# Tuning a nanobody against an acidic patch on galactosyldiacylglycerol synthase

The target, galactosyldiacylglycerol synthase from a Poribacteria bacterium (possibly a single domain of it): MAEVYKLIDIEHDNEIGIITENQLQFLIDNLEEEGFEDQDYYIDPESLIFLAEDGCDEELLTMLTDALEDRINIDVRYEVIE

The starting binder, a 126-residue nanobody: QVQLQESGGGLVAAGGSLRLSCAASGNDYIIKLMGWYRQAPGKERELVASIGERGRAKYADSVKGRFTISRDNAKNTVYLAMASLKPEDTAVYYCAAKAKPKERVEGEIPPGEVYWGQGTQVTVSS

Computed backbone of the complex, before any changes:
């Protein structure tokens, strides 16, 4: 049974939204890894363009766009929801 | 498993240049992040530079402006161009790669694993 995941804005330490396993795997496949020691992912406006071109679903893309707001970039992490 | 093969270390005079290379090999893995760490005697291993799949590079403050990291995705090879070398840059330099399996198993999101090279000595004489 597929699990659901919480996306977290690292800077604000708050929930961006809840995503499916398939949505998370899409992000993992298409986003650059931020560092060796963690599973953090870097998102900026250019990343959103690439995600859209790669077929990111509308719900996920809107969620990330809203989370980014006017910032130059954000770092995100994920957690399994119990 | 991913295996890393480093080359390019050696002895160089202060102010000189060196270029390190590291090729990653391994069946069924995607290399998400590549980079270089270094460890001087009696010190902790520290990140020098890293570079992602799309070419976004990060550098330690101590090497900014002097070192340049680059990556050839077709060869799974990372390079570190080191210029204006100082005695303080003397260390064993280790290639690192963070990789995940190419094949996805539904219901599993494995974390990427970090693989290490054997290290190459860089010695900068005063």
């Amino acid at each position: 049974m597929a699990e659901v995941y919480k996306l977290i804005d690292i800077e604000h330490d708050n929930e961006i939204g809840i995503i499916t396993e398939n949505q998370l795997q899409f992000l993992i496949d298409n986003l650059e890894e931020e560092g060796f020691e963690d599973q953090d992912y870097y998102i900026d406006p250019e990343s959103l363009i690439f995600l859209a071109e790669d077929g990111c679903d509308e719900e996920l893309l809107t969620m990330l766009t809203d989370a980014l707001e006017d910032r130059i970039n954000i770092d995100v992490r994920y957690e399994v929801i119990e | 498993q991913v295996q890393l093969q480093e080359s390019g270390g050696g002895l160089v005079a202060a102010g000189g240049s060196l270029r390190l290379s590291c090729a990653a090999s391994g069946n069924d893995y995607i290399i998400k992040l590549m980079g270089w760490y270094r460890q001087a005697p009696g010190k902790e291993r520290e990140l020098v530079a890293s570079i992602g799949e799309r070419g976004r590079a990060k550098y330690a403050d101590s090497v900014k402006g002097r070192f340049t990291i680059s990556r050839d995705n077709a060869k799974n090879t990372v390079y570190l161009a080191m210029a204006s070398l100082k005695p303080e840059d003397t260390a064993v330099y280790y290639c690192a790669a963070k990789a995940k399996p190419k094949e996805r198993v539904e219901g599993e999101i494995p974390p990427g694993e970090v693989y290490w090279g054997q290290g190459t000595q860089v010695t900068v004489s005063s």

The site was a helical stretch of the target, E21 to N30, and the acidic loop after it, which includes E32, E33, E34 and the aromatic F36. The binder's CDR3 ran along the helix, its CDR2 faced the loop's glutamates, and framework and CDR side chains surrounded target F36.

All structures and binding outcomes here came from a prediction model, with nothing measured. Numbering is sequential along each chain rather than by an antibody scheme. Substitutions are always in the binder, and each design was built on the reference, the best design up to that point.

## The helix and the acidic loop

The first design combined K32V, G52K and R104Q. K32 had hydrogen-bonded to the backbone of target I28 and L31, G52 had grazed target E32, and R104 had hydrogen-bonded to target N22. Predicted affinity fell sharply. The binder could not be placed reliably, so any explanation is tentative, but valine cannot supply lysine's side-chain hydrogen bonds.

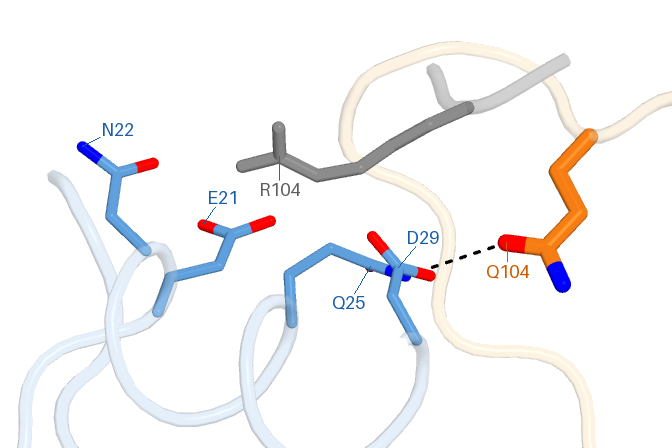
R104Q near target E21, N22, Q25 and D29, with the old side chain gray, the new one orange and target residues blue. Only one of the repeated predictions is pictured each time, with dashes for its possible hydrogen bonds; the description keeps to bonds found in a majority of the models.

Next came G55A, K98Y and R104H. G55 had made a backbone hydrogen bond to target E32, R104 had lain against target Q25, and K98 had paired with target E33 while bonding to the target's loop backbone. With the reference as baseline, these lowered predicted affinity. No dependable pose emerged, though giving up positive charge against so acidic a surface was a plausible cost.

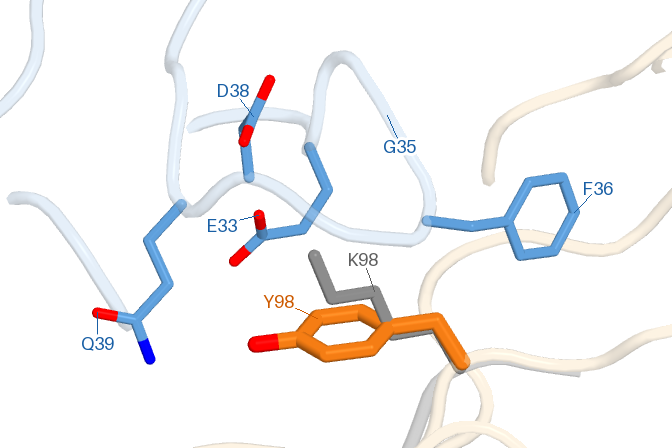
K98Y with target E33, G35, F36, D38 and Q39.

I109V and G112S both changed CDR3. I109 had rested against target Y5, E21, L24 and Q25, while G112 had only brushed target Q39. In this variant, predicted recognition was better, and it became the reference. V109 kept target E21 and L24, and S112 hydrogen-bonded to target E33 and, through its backbone, to target Q39. Binder R104 gained a salt bridge to target D29, while binder G55 lost its backbone bond. The new polar contacts may explain the gain, though neither substitution was tested alone.

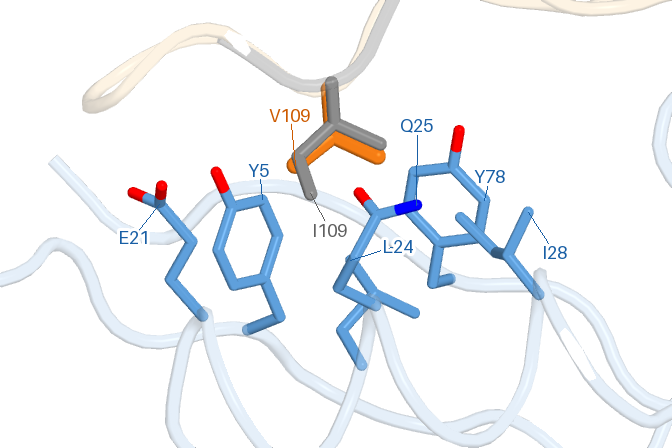
I109V among target Y5, E21, L24, Q25, I28 and Y78.

L33F, G52E and V114P followed. L33 and V114 had both touched target F36, and G52 had sat just beside target E32. The affinity prediction dropped steeply, and the model found no convincing arrangement. Reshaping the F36 pocket or bringing a glutamate up to acidic neighbours could each have hurt.

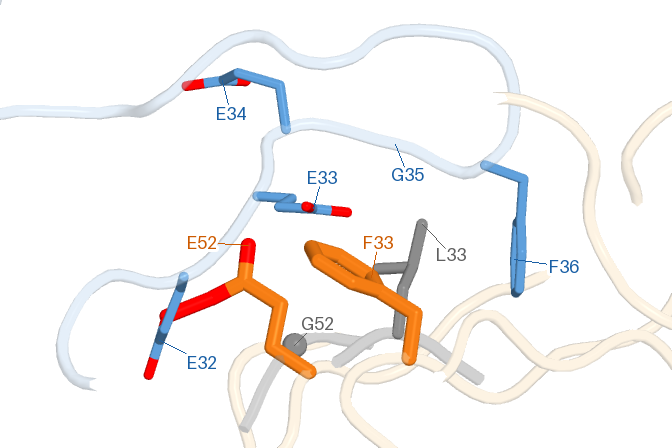
L33F and G52E beside the target loop from E32 to F36.

Another design paired R104A with P111Y. R104 had covered target Q25 and paired with target D29, and P111 had leaned on target Q39. Against the reference, the pair reduced predicted affinity. A104 and Y111 only skimmed target Q25 and Q39 respectively, so the likely cost was a lost salt bridge and looser packing.

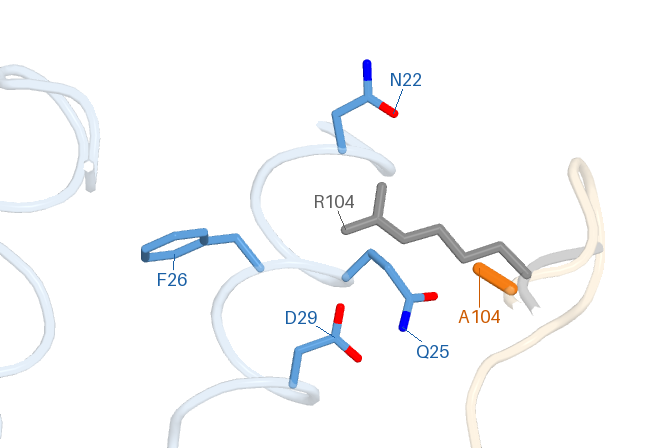
R104A with target N22, Q25, F26 and D29.

G52K, K58H and K100Y moved positive charge around. G52 had been marginally in contact with target E32, K58 had paired with target E34, and K100 had touched target I28 and paired with target D29. Predicted recognition was much poorer. K52 formed a salt bridge to target E34, but H58 had no lasting contact and Y100 kept only target I28. The new charge pair apparently could not replace those removed.

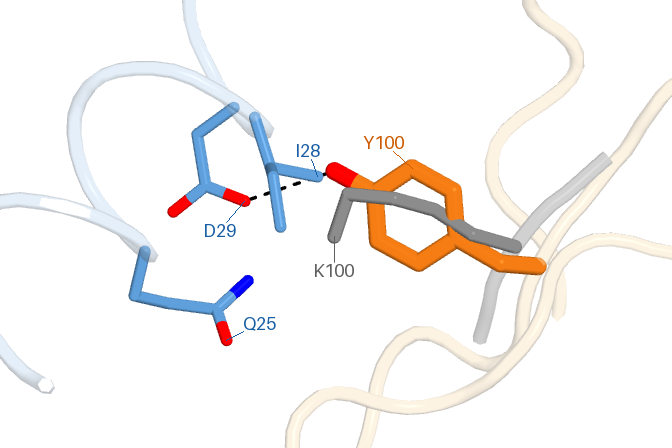
K100Y facing target Q25, I28 and D29.

## Around target F36

G35R and G52T replaced glycines that had lightly touched target F36 and E32, respectively. Predicted affinity went far down, with no trustworthy pose. Glycine has no side chain, so these positions may have provided clearance for the target's loop.

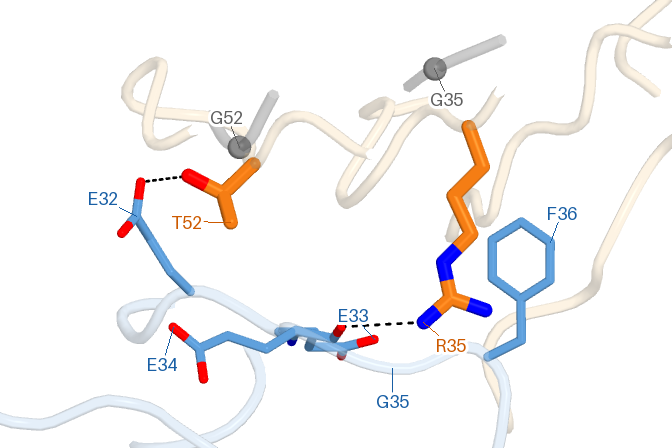
G35R and G52T alongside target E32, E33, E34, G35 and F36.

G35F and V114M put larger hydrophobic residues near target F36, which G35 had grazed and V114 had pressed against. Relative to the reference, they greatly weakened modelled binding. The binder's position was unresolved, but crowding seems possible, since greasy side chains help only where they fit.

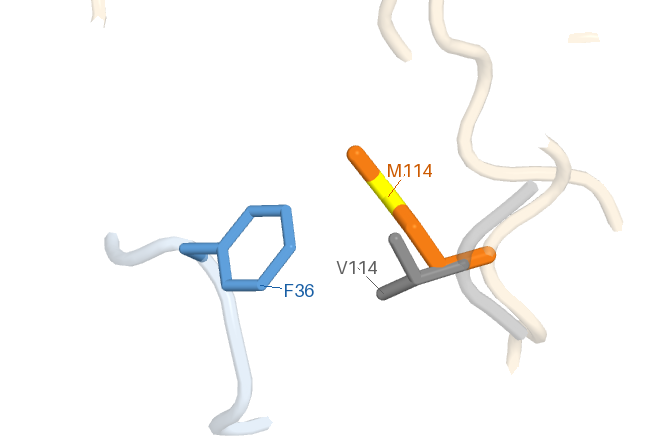
V114M next to target F36.

## Along the helix and back to the loop

E53T came with G107Y. E53 had made only glancing contact with target L31 and E32, whereas G107 had hydrogen-bonded through its backbone to target E21. This variant was predicted to recognize the target less well. T53 remained peripheral, and Y107 merely brushed target E3 and E21. The missing backbone bond suggests that tyrosine disturbed this turn of CDR3.

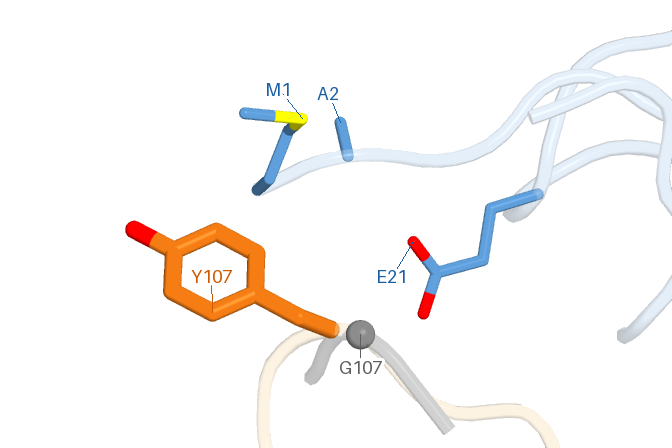
G107Y near target M1, A2 and E21.

K32D, L33F and S112Y were tried together. K32 had bonded to the backbone of target I28 and L31, L33 had contacted target G35 and F36, and S112 had bonded to target E33 and Q39. The computed affinity plunged, and no reliable complex formed. Aspartate at 32 was one suspect, as it cannot donate lysine's hydrogen bonds and would repel target E33.

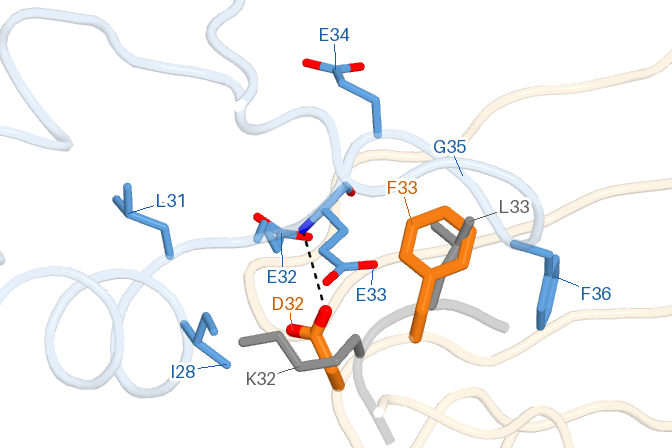
L33F and K32D with target I28 and L31 through F36.

The next design carried K58H, V109Y and S112Q. K58 had paired with target E34, V109 had touched target E21 and L24, and S112 had bonded to target E33 and Q39. Predicted affinity fell below the reference baseline. H58 hydrogen-bonded to target E34, Y109 shifted to target I28, and Q112 bonded to target E33 and Y41. However, the salt bridges of binder positions 58 and 104 both disappeared, which probably outweighed the additions.

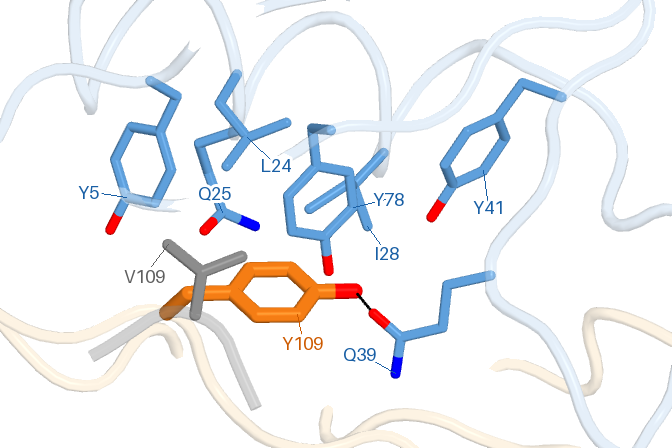
V109Y among target Y5, L24, Q25, I28, Q39, Y41 and Y78.

G35R returned with A97N and S112N. G35 and A97 had lain at the fringe of target F36, and S112 had bonded to target E33 and Q39. Modelled recognition was far poorer, and the pose was uncertain. This was another steep loss with a large residue at binder position 35, again consistent with limited room.

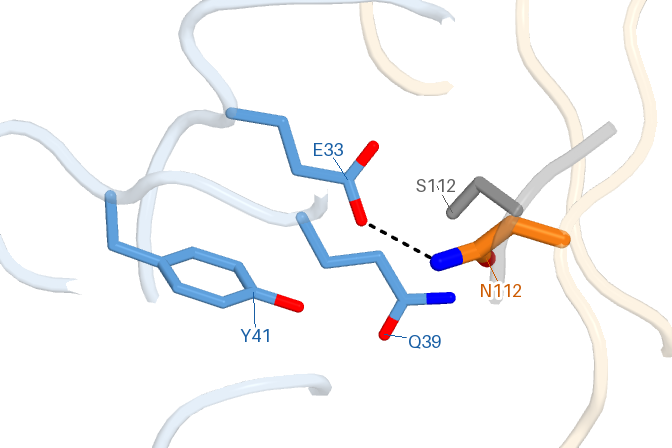
S112N with target E33, Q39 and Y41.

## The rim of the interface

I30T, E53H and E106P changed outlying positions. I30 had had no persistent contact, E53 had skimmed target L31 and E32, and E106 had skimmed target E21. Predicted affinity rose, making this the reference. H53 settled against target E32 with a backbone hydrogen bond, and binder G55 and R56 also gained backbone bonds to that residue. T30 and P106 stayed peripheral. Shedding negative charge may have helped, but E53T had been part of a weaker design, so removing that glutamate was no guarantee.

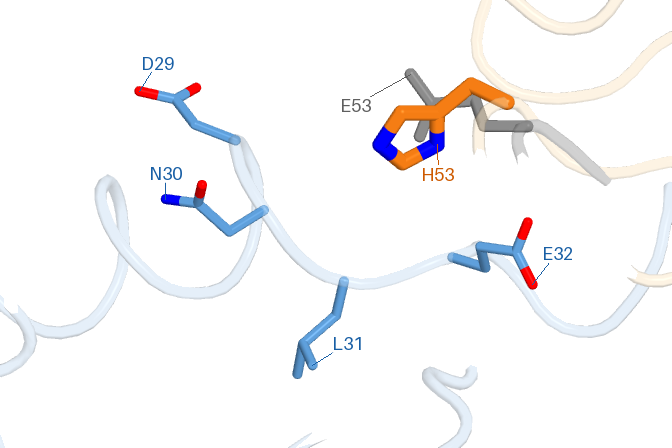
E53H beside target D29, N30, L31 and E32.

K100Q, E103I and V105P came next. K100 had touched target I28 and paired with target D29, E103 had made no stable contact, and V105 had grazed target E21. Compared with the reference, they lowered expected affinity. Q100 kept target I28 but lost the salt bridge, the likeliest cause, since contacts at the other two positions were unchanged.

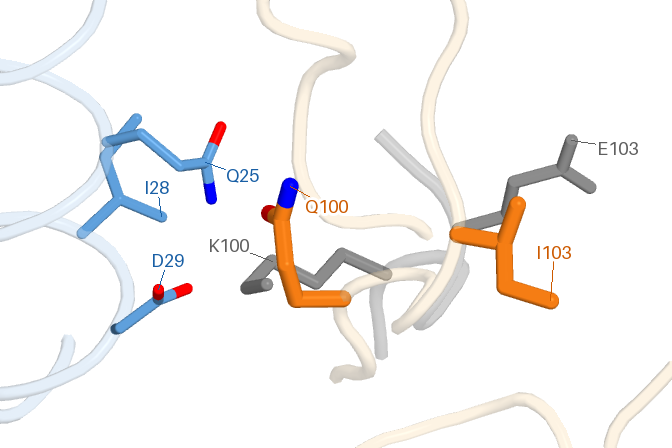
K100Q and E103I with target Q25, I28 and D29.

A57T, E103I and P110V altered residues that had all lacked consistent target contact. In this variant, predicted recognition improved, and it became the reference. V110 formed a backbone hydrogen bond to target Q25, perhaps helped by replacing proline, which is rigid and has no backbone NH. T57 and I103 stayed clear of the target. Elsewhere, binder K98 gained a salt bridge to target D38, while binder H53 lost its backbone bond and CDR3 lost some packing. No single substitution could take the credit.

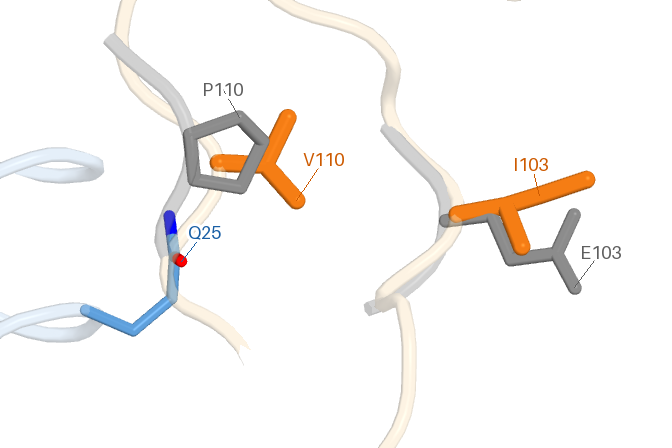
P110V and E103I shown with target Q25, with the old binder laid onto the new pose.

## The centre of the interface

G52T, G55L and K100W all added bulk. G52 had brushed target E32, G55 had bonded to it through the backbone, and K100 had contacted target I28 and paired with target D29. The affinity prediction fell heavily. T52 gained a hydrogen bond to target E32, but L55 lost contact and W100 kept only target I28. Binder S50 also left target F36, suggesting a poorer fit on top of the lost salt bridge.

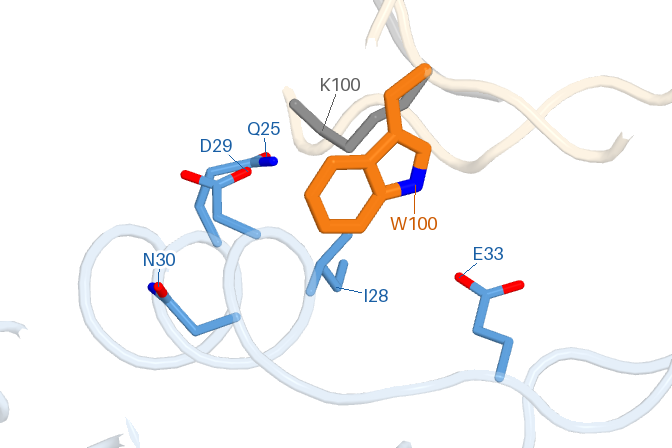
K100W with target Q25, I28, D29, N30 and E33.

L33M, M34V and A96Y changed the pocket for target F36, which L33 and A96 had lined and M34 had just reached. With the reference as baseline, they cut predicted affinity severely. Y96 and binder W116 touched target F36, but M33, V34, and binder L47 and S50 no longer did. The tyrosine may have displaced the ring from its seat.

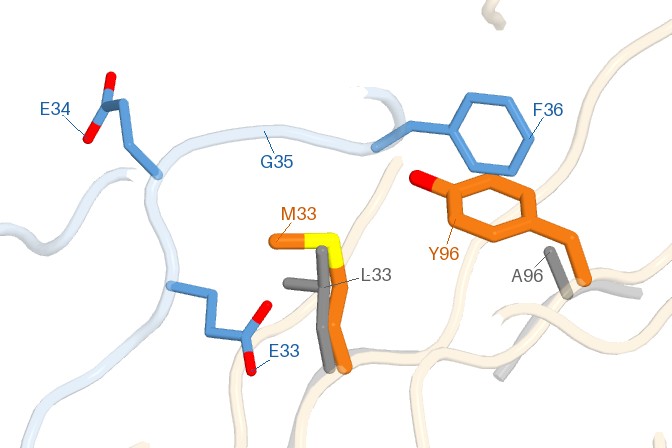
L33M and A96Y near target E33, E34, G35 and F36.

K32R and L33V were chemically conservative. K32 had bonded to the backbone of target I28 and L31, and L33 had contacted target E33, G35 and F36. Predicted recognition was much worse. Both replacements kept those contacts, and R32 added a salt bridge to target E33, so local contacts do not explain the result. Farther away, binder R54 and K98 lost salt bridges to target D54 and D38, and binder G55 lost its backbone bond, hinting at a subtle shift.

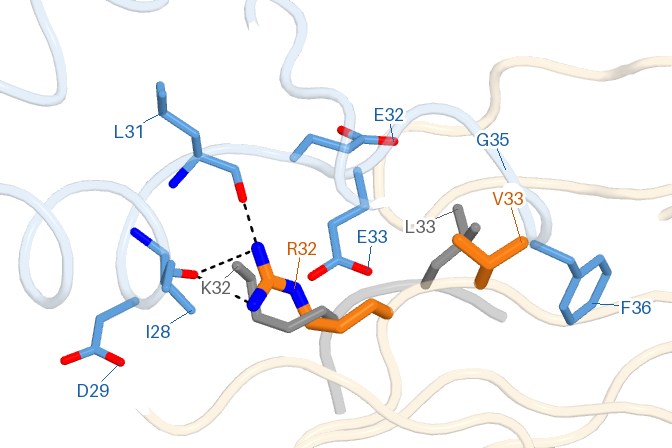
K32R and L33V with target I28, D29, L31, E32, E33, G35 and F36.

## What this target wants

The best design carried I30T, E53H, A57T, E103I, E106P, I109V, P110V and G112S. It was predicted to bind far better than the start, with moderate confidence in its interface.

Its sequence: QVQLQESGGGLVAAGGSLRLSCAASGNDYTIKLMGWYRQAPGKERELVASIGHRGRTKYADSVKGRFTISRDNAKNTVYLAMASLKPEDTAVYYCAAKAKPKIRVPGEVVPSEVYWGQGTQVTVSS

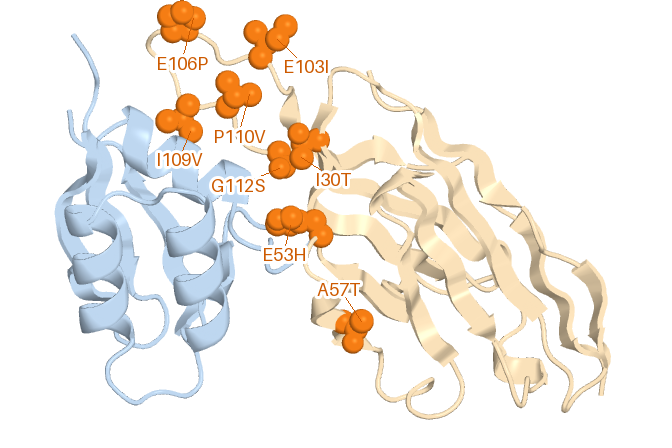
The final complex, with the target pale blue, the binder pale orange and side chains that differ from the start as orange spheres.

The predictions favored positive side chains facing the target's acids: binder K100 and R104 at target D29, K98 at target E33 and D38, R56 and K58 at target E34, and R54 at target D54. They also favored lysine at binder position 32, bonding to the target's backbone.

Target F36 was best served by its original pocket of binder L33, Y37, L47, S50, A96, K98 and V114. In CDR3, the preferred design had compact V109 against the target's helix, V110 offering a backbone bond to target Q25, and S112 bonding to target E33.

Substitutions came in groups, so individual effects remain inferred. Still, the predictions argued against replacing binder glycines 35, 52, 55 and 107, adding bulk around target F36, or trading salt bridges for neutral contacts. They favored keeping the core intact and refining the rim, with fewer acidic residues and more hydrogen bonds.